User: How can a nanobody grip a site that mixes exposed backbone, tyrosine rings and charged helices? The target is the Pasteurellaceae addiction module toxin RelE.

Target: MYQVYSANKYIQEFIDKKVSDSDYQRLMDVLEFMPNTRPFWGVTRFKYIFLNGIFLLYEIDETNKLVVILGVKFNNERKTFNFTRTPTQIKTIQKWINS

Starting nanobody: QVQLVESGGGLVQAGDSLRLSCAASGRSSSIYTMAWFRQAPGKEREFVAAIYLNDGTTYYADSVRGRFTISKDNAKNTVNLRMNSLKSEDTAIYYCAAFKYVDVDDPSDEDDYDYWGQGTQVTVSS

In silico complex, binder last:
Amino acid sequence: MYQVYSANKYIQEFIDKKVSDSDYQRLMDVLEFMPNTRPFWGVTRFKYIFLNGIFLLYEIDETNKLVVILGVKFNNERKTFNFTRTPTQIKTIQKWINS
Amino acid sequence: QVQLVESGGGLVQAGDSLRLSCAASGRSSSIYTMAWFRQAPGKEREFVAAIYLNDGTTYYADSVRGRFTISKDNAKNTVNLRMNSLKSEDTAIYYCAAFKYVDVDDPSDEDDYDYWGQGTQVTVSS
């Protein structure tokens, strides 16, 4: 079982305010128990879930059994993302977004 | 989304020990940090102790270091504060607080905590 955390306060606020209890439980079922089963986001080491219009980007720390949610947004458009940043991942995400 | 409920407060004598508990419910499985703050009458709320639930790392205010111990119960969504060698200046309402994100430099800053309990009174008589 993995421990699941948000990277920052803005991600947590989105989840608290915009994600229904049923969608939250479905997302947490994957992230806590089966996070490795999801596809990678492009050529990055980050994984994603798309559920009921929610796009959720995350990273797994397998050594510590941690999942860190790196970004979350409503995404009805395939090419648009609204991410929040982590201190530990900012360089990688910034480089990928800017390329 | 997270409900925090403190328990274990009461009236005790100086030098006594007391154990506070904080139970988390709701969307509580992703709590990153839990902490205790306290507020004495006429004073601002102050940090007491924090614990990082992922690795058990603890922080203490200088005024309680060596006397208070914060711990987690891995089988339950609870955090405890064991208070030894209580003094009259420990008299306060004790609040449990939590947040769910990793990007925090200072766990003693109350502005980082999104979820708060209603508090439990601790009164230490001499």
């Amino acid at each position: 079982m993995y421990q699941v955390y948000s990277a920052n306060k803005y991600i947590q606020e989105f989840i608290d305010k915009k994600v229904s209890d049923s969608d939250y439980q479905r997302l947490m079922d994957v992230l806590e128990f089966m996070p490795n089963t999801r596809p990678f986001w492009g050529v990055t080491r980050f994984k994603y879930i798309f559920l009921n219009g929610i796009f959720l980007l995350y990273e797994i720390d397998e050594t510590n059994k941690l999942v860190v949610i790196l970004g979350v947004k409503f995404n009805n458009e395939r090419k648009t993302f609204n991410f929040t940043r982590t201190p530990t991942q900012i360089k990688t995400i910034q480089k990928w977004i800017n390329s | 989304q997270v409900q925090l409920v403190e328990s274990g407060g009461g009236l005790v004598q100086a030098g006594d020990s007391l154990r506070l508990s904080c139970a988390a419910s709701g969307r509580s499985s992703s709590i990153y940090t839990m902490a205790w703050f306290r507020q004495a009458p006429g004073k601002e709320r102050e940090f007491v102790a924090a614990i990082y639930l992922n690795d058990g790392t603890t922080y203490y205010a200088d005024s309680v270091r060596g006397r208070f111990t914060i711990s987690k119960d891995n089988a339950k969504n609870t955090v405890n504060l064991r208070m030894n060698s209580l003094k009259s200046e420990d008299t306060a309402i004790y609040y449990c607080a939590a947040f769910k994100y990793v990007d925090v430099d200072d766990p003693s800053d109350e502005d980082d905590y999104d979820y708060w309990g209603q508090g439990t009174q601790v009164t230490v008589s001499s």

Expert: It must match hydrogen bonds, shape and charge together. All structures and effects here are computed, and none is confirmed by experiment. Numbering is sequential along each chain rather than by an antibody scheme, and every swap is in the binder.

User: What does threonine in place of Arg27 do?

Expert: This CDR1 arginine hydrogen-bonds to the backbone of target Ile15 and Val19, forms a salt bridge with Asp21 and lies against Tyr24. Predicted affinity decreases sharply. No reliable pose emerges, probably because threonine lacks both reach and charge.

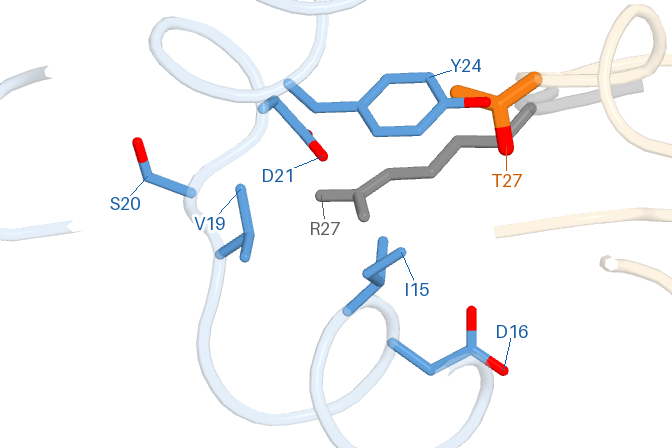
Threonine (orange) in place of Arg27 (gray), overlaid on the earlier pose, with target Ile15, Val19, Asp21 and Tyr24 in blue. Each close-up shows one of several predicted models, with close polar atoms joined by dashes; the description keeps to bonds found in a majority of the models.

User: And serine in place of Asn54?

Expert: Asn54, in CDR2, rests on target Tyr5. Predicted affinity is essentially unchanged. Serine makes the same contact, and the starting design remains the baseline.

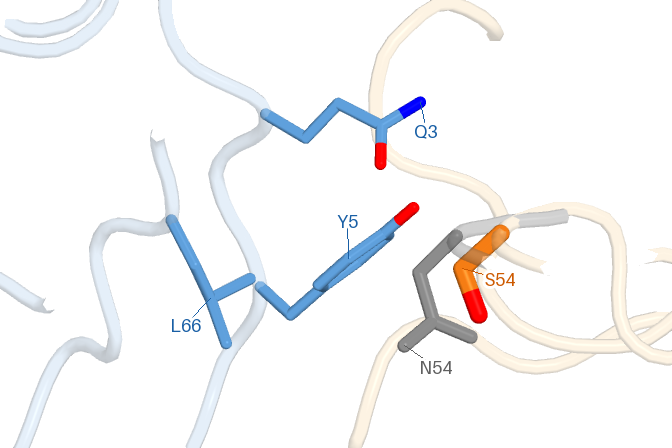
Serine in place of Asn54, beside target Gln3, Tyr5 and Leu66.

User: Valine in place of Arg27, with tryptophan in place of Tyr101?

Expert: Arg27 pairs with target Asp21, while CDR3's Tyr101 covers target Ser6, Asn8 and Lys9. Predicted affinity decreases greatly, leaving the pose uncertain. Losing arginine may suffice to explain this, so tryptophan cannot be judged.

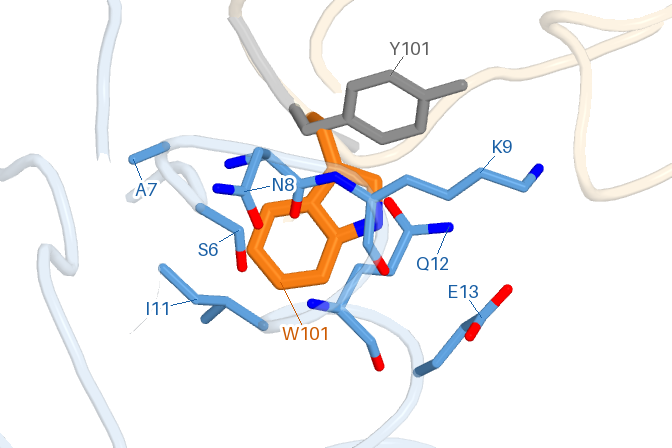
Tryptophan in place of Tyr101, overlaid on the earlier pose near target Ser6, Asn8 and Lys9.

User: Leucine in place of Lys100?

Expert: Lys100, in CDR3, bonds backbone to backbone with target Ser6 and leans on Gln12. There is a large decrease in predicted affinity and no dependable pose. A branched hydrocarbon may suit these polar surroundings poorly.

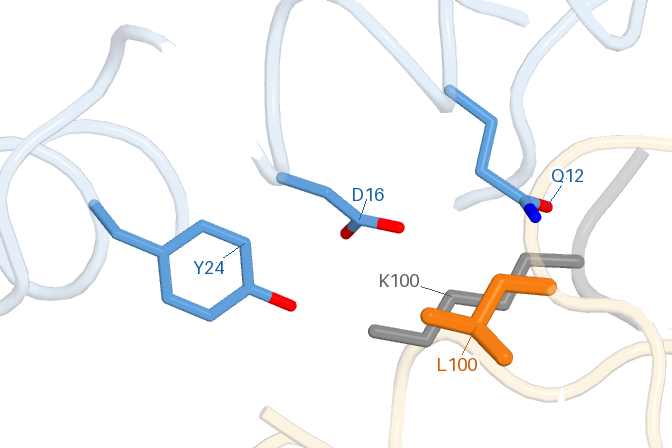
Leucine in place of Lys100, overlaid on the earlier pose near target Gln12, Asp16 and Tyr24.

User: Arginine in place of Tyr52?

Expert: Tyr52, in CDR2, has no consistent target contact. Predicted affinity increases, making this the baseline. Arginine has none either, and although binder Asp103 now touches target Ala7, the contacts offer no clear explanation.

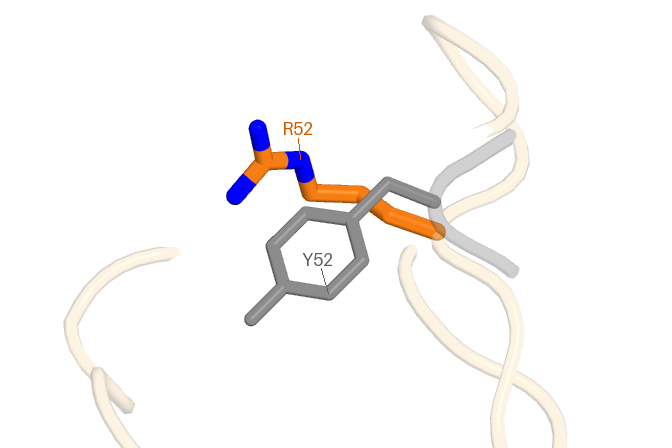
Arginine in place of Tyr52, with no target residue close enough to show.

User: Glutamine in place of Asp111, plus phenylalanine in place of Tyr115?

Expert: In CDR3, Asp111's backbone bonds to target Lys9, and Tyr115 touches and hydrogen-bonds to target Asp16. Predicted affinity decreases. Both replacements merely graze those partners. The missing hydroxyl may matter, but neither swap is isolated.

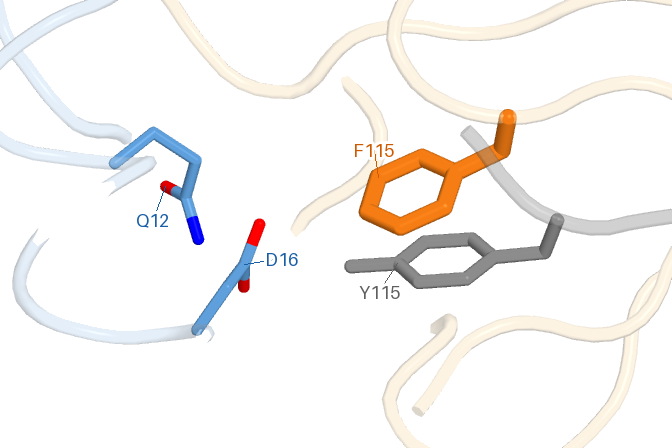
Phenylalanine in place of Tyr115, near target Gln12 and Asp16.

User: Proline in place of Val102 and glutamate in place of Asp103?

Expert: These CDR3 residues pair with the backbone of target Ser6 and Ala7, respectively. Predicted affinity decreases steeply, with no trustworthy pose. Proline lacks an amide hydrogen and could disrupt the pairing, though glutamate may contribute.

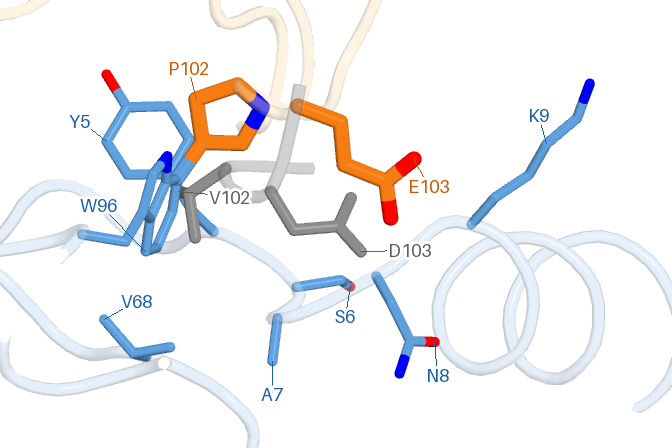
Proline and glutamate in place of Val102 and Asp103, near target Tyr5, Ser6, Ala7 and Asn8.

User: Arginine in place of Tyr101, with phenylalanine in place of Asp103?

Expert: The original pair lines the target from Ser6 to Lys9. This step greatly decreases predicted affinity and leaves the pose unresolved. Positive charge near target Lys9 or bulk near Asn8 could be responsible.

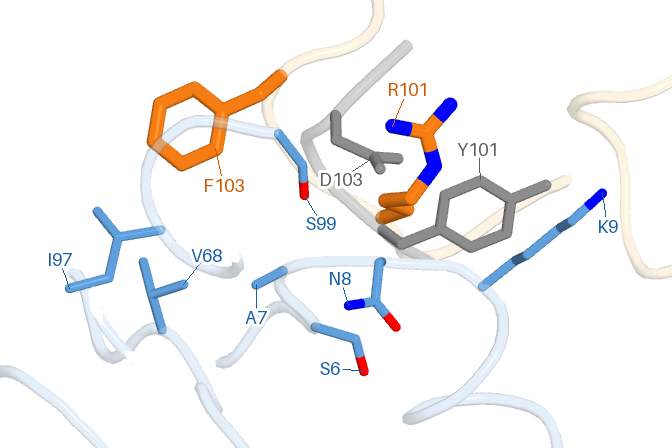
Arginine and phenylalanine in place of Tyr101 and Asp103, near target Ser6 through Lys9.

User: Glutamate in place of Arg27 and asparagine in place of Tyr115?

Expert: The old residues engage target Asp21 and Asp16, respectively. Predicted affinity decreases markedly, without a credible pose. Glutamate might repel target Asp21, while asparagine may fall short of Asp16.

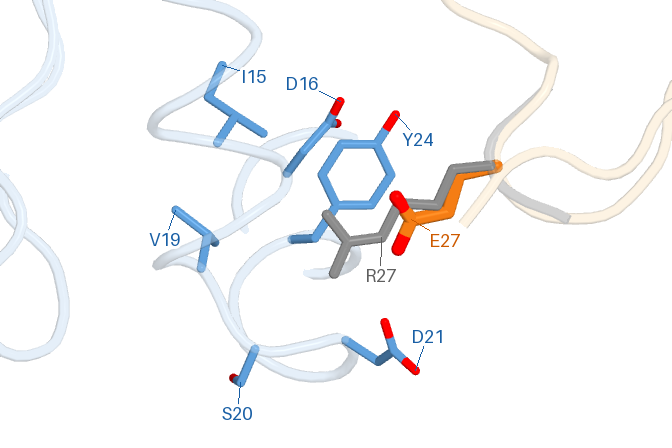
Glutamate in place of Arg27, overlaid on the earlier pose near target Asp16, Asp21 and Tyr24.

User: What about leucine in place of Lys100 on the present baseline?

Expert: Lys100 still meets target Ser6 and Gln12. Predicted affinity decreases. Leucine keeps both contacts, but binder Tyr115 stops packing against target Asp16, suggesting that leucine disturbs its neighbours.

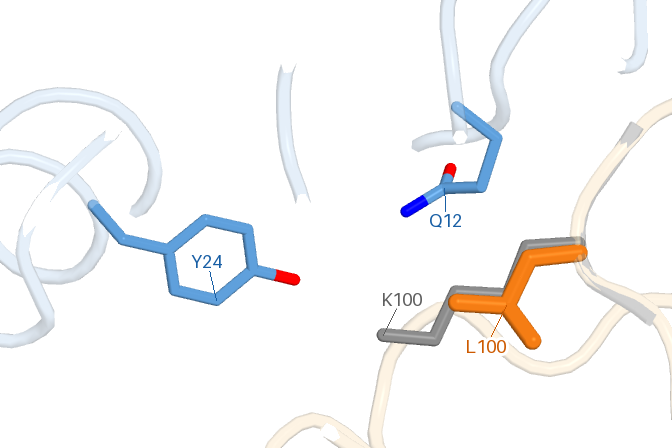
Leucine in place of Lys100, near target Gln12 and Tyr24.

User: Arginine in place of Thr57, plus alanine in place of Asp112?

Expert: CDR2's Thr57 makes no lasting contact, and CDR3's Asp112 only brushes target Lys9. Predicted affinity increases, and both swaps join the baseline. Neither adds contacts itself, but binder Val102 reaches target Trp96, and binder Asp114 no longer sits near target Asp16. Reduced repulsion may help.

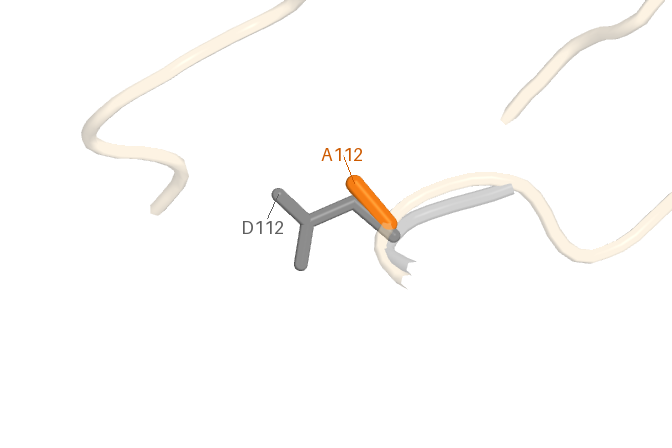
Alanine in place of Asp112, with the old binder overlaid on the new pose and no target residue close enough to show.

User: Tyrosine in place of Arg27 and lysine in place of Tyr32?

Expert: Arg27 holds target Asp21 and nearby backbone, while CDR1's Tyr32 touches target Tyr5 and Trp96. Predicted affinity decreases heavily, and the binder cannot be placed reliably. Lost charge pairing and lost aromatic packing are both plausible causes.

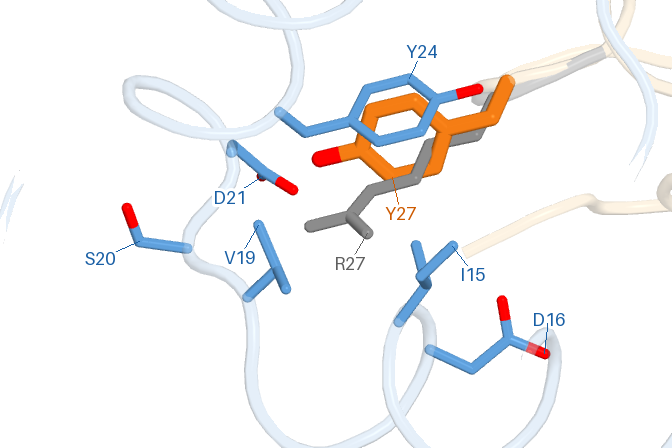
Tyrosine in place of Arg27, overlaid on the earlier pose near target Ser20, Asp21 and Tyr24.

User: Leucine in place of Lys100 together with proline in place of Val102?

Expert: Both old residues bond to the backbone of target Ser6. A sharp decrease in predicted affinity follows, with no settled pose. The backbone pairing may be disrupted, though each swap's share is unknown.

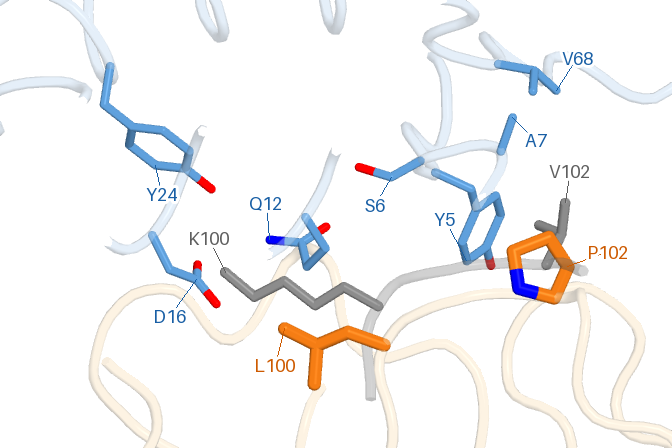
Leucine and proline in place of Lys100 and Val102, near target Tyr5, Ser6 and Gln12.

User: Glycine in place of Lys100?

Expert: Lysine's side chain lies on target Gln12 while its backbone holds Ser6. Predicted affinity increases, and glycine enters the baseline. Its backbone bonds to both partners, and binder Tyr101, Asp114 and Tyr115 all gain contact with target Gln12. Removing the side chain probably makes room, outweighing contacts lost by binder Gln1 and Ser30.

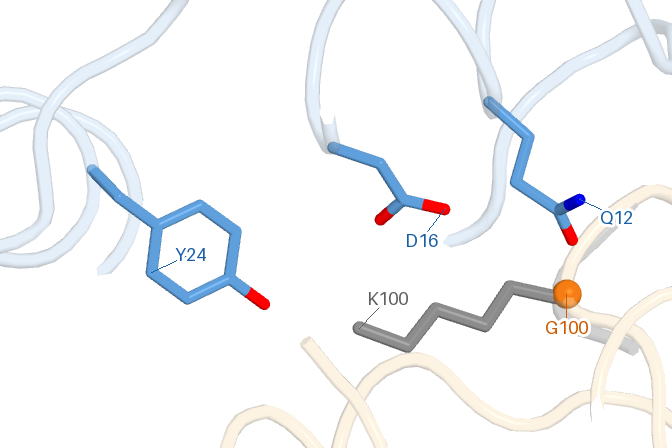
Glycine in place of Lys100, near target Gln12, Asp16 and Tyr24.

User: Serine in place of Asn54, with tyrosine in place of Phe99?

Expert: Asn54 touches target Tyr5, and CDR3's Phe99 skims target Gln12. Predicted affinity holds about level. The replacements make similar contacts, and the baseline stays.

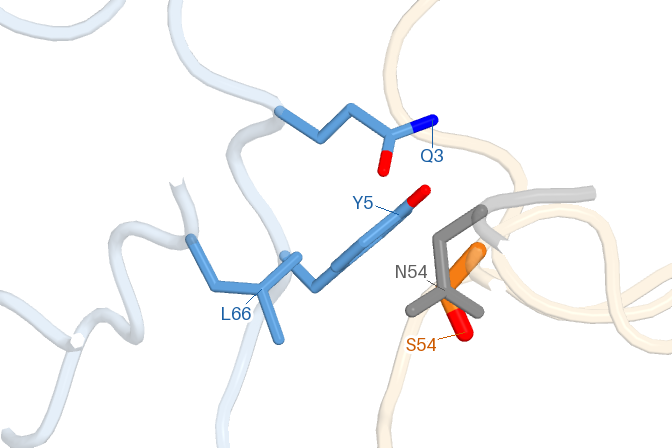
Serine in place of Asn54, near target Gln3, Tyr5 and Leu66.

User: Phenylalanine in place of Arg27 and serine in place of Asp103?

Expert: Arg27 bridges to target Asp21, and Asp103 meets target Ala7 and Asn8. Predicted affinity decreases drastically, leaving no convincing pose. A phenyl ring presumably cannot replace arginine's polar bonds, while serine's part is unclear.

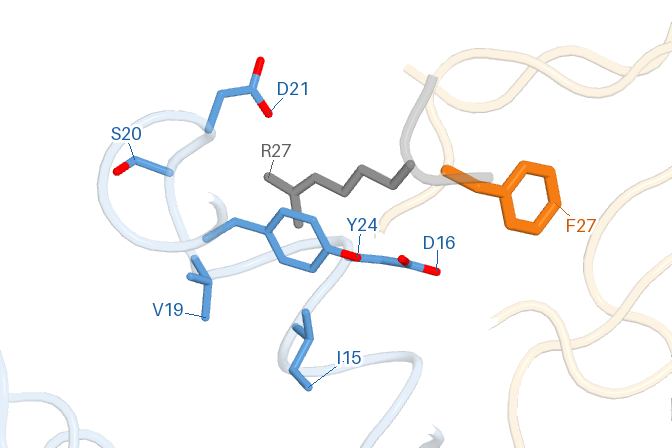
Phenylalanine in place of Arg27, overlaid on the earlier pose near target Val19, Asp21 and Tyr24.

User: Asparagine in place of Arg27, alone?

Expert: Arginine spans target Ile15, Val19, Asp21 and Tyr24. The decrease in predicted affinity is large, and the pose is indeterminate. A short, neutral hydrogen-bond donor is apparently not enough.

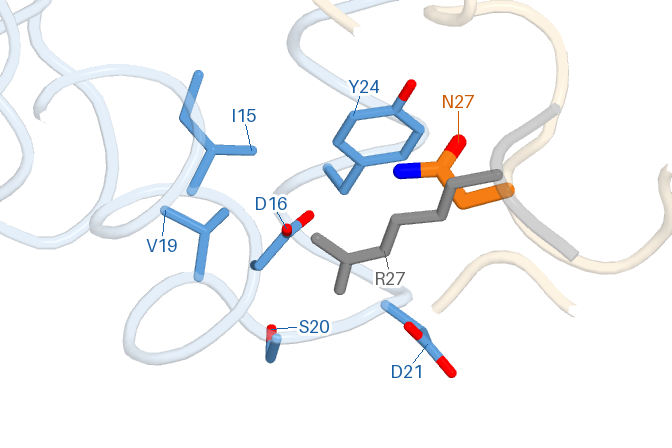
Asparagine in place of Arg27, overlaid on the earlier pose near target Ile15, Val19, Asp21 and Tyr24.

User: Proline in place of Asn54, plus arginine in place of Gly100?

Expert: Asn54 rests on target Tyr5, and Gly100 bonds to target Ser6 and Gln12. Predicted affinity decreases. Those contacts survive, and arginine even adds a salt bridge to target Asp16 and a hydrogen bond to Tyr24, so contacts do not explain the result. Crowding by arginine or strain from proline might.

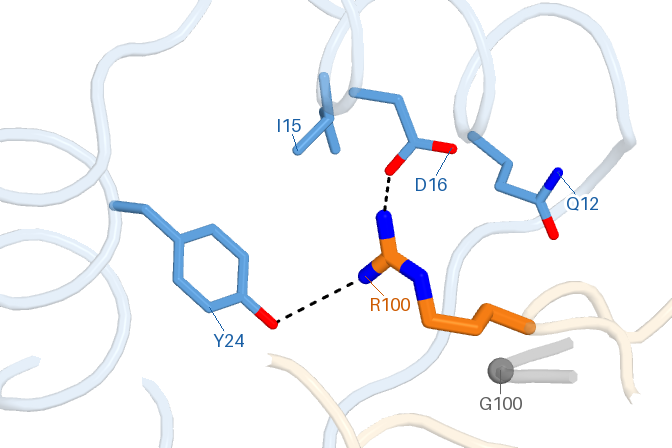
Arginine in place of Gly100, near target Gln12, Asp16 and Tyr24.

User: Phenylalanine in place of Tyr101 and serine in place of Asp114?

Expert: Tyr101 touches target Ser6, Asn8, Lys9 and Gln12. CDR3's Asp114 pairs with target Lys9 and bonds to Gln12, but lies near Glu13. Predicted affinity increases, and both swaps are kept. Phenylalanine loses only the target Gln12 contact, serine retains only that partner, and binder Gln1 regains target Asp16. Relief from acid-acid repulsion may contribute, but neither swap can be credited alone.

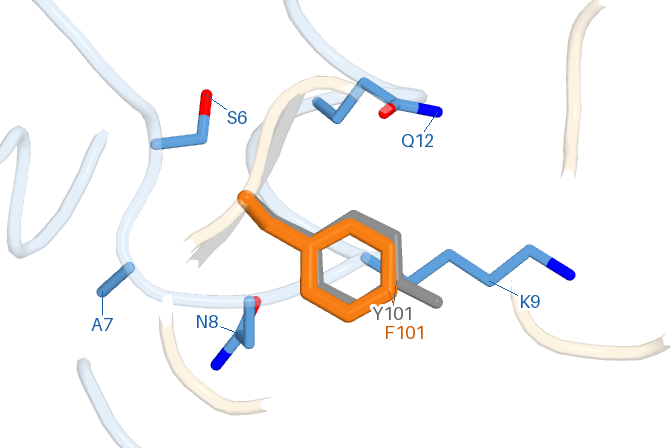
Phenylalanine in place of Tyr101, near target Ser6, Asn8, Lys9 and Gln12.

User: Which design is best overall, and what does this target want?

Expert: The best carries Arg52, Arg57, Gly100, Phe101, Ala112 and Ser114, with predicted affinity far above the start.

Final nanobody: QVQLVESGGGLVQAGDSLRLSCAASGRSSSIYTMAWFRQAPGKEREFVAAIRLNDGRTYYADSVRGRFTISKDNAKNTVNLRMNSLKSEDTAIYYCAAFGFVDVDDPSDEDAYSYWGQGTQVTVSS

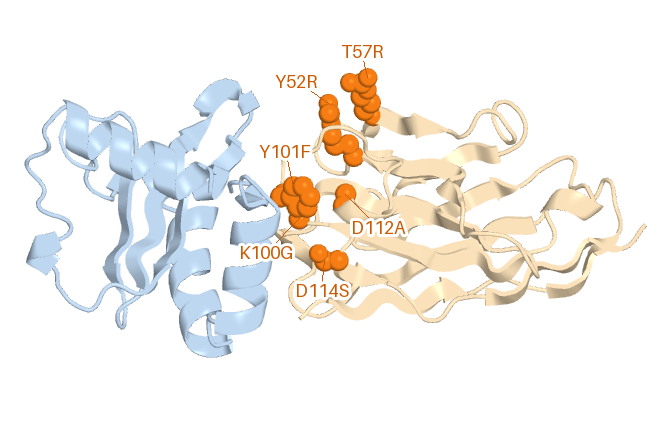
The final complex, with the target pale blue, the binder pale orange and the changed side chains as orange spheres.

The predictions favor two anchors. One is binder Arg27, whose long, positive side chain reaches target Asp21, Tyr24 and nearby backbone. The other is the backbone of binder residues 100 to 103, paired with target Ser6 and Ala7. That stretch does best with glycine at 100, an aromatic ring at 101, and valine and aspartate retained at 102 and 103.

Around these anchors, the favored design keeps binder Tyr32 against target Tyr5 and binder Tyr115 bonded to target Asp16, and has fewer acidic residues late in CDR3. Binder position 54 accepts asparagine or serine. The predictions argue against replacing Arg27 or putting leucine at 100 and, on the evidence of paired swaps only, against proline at 102.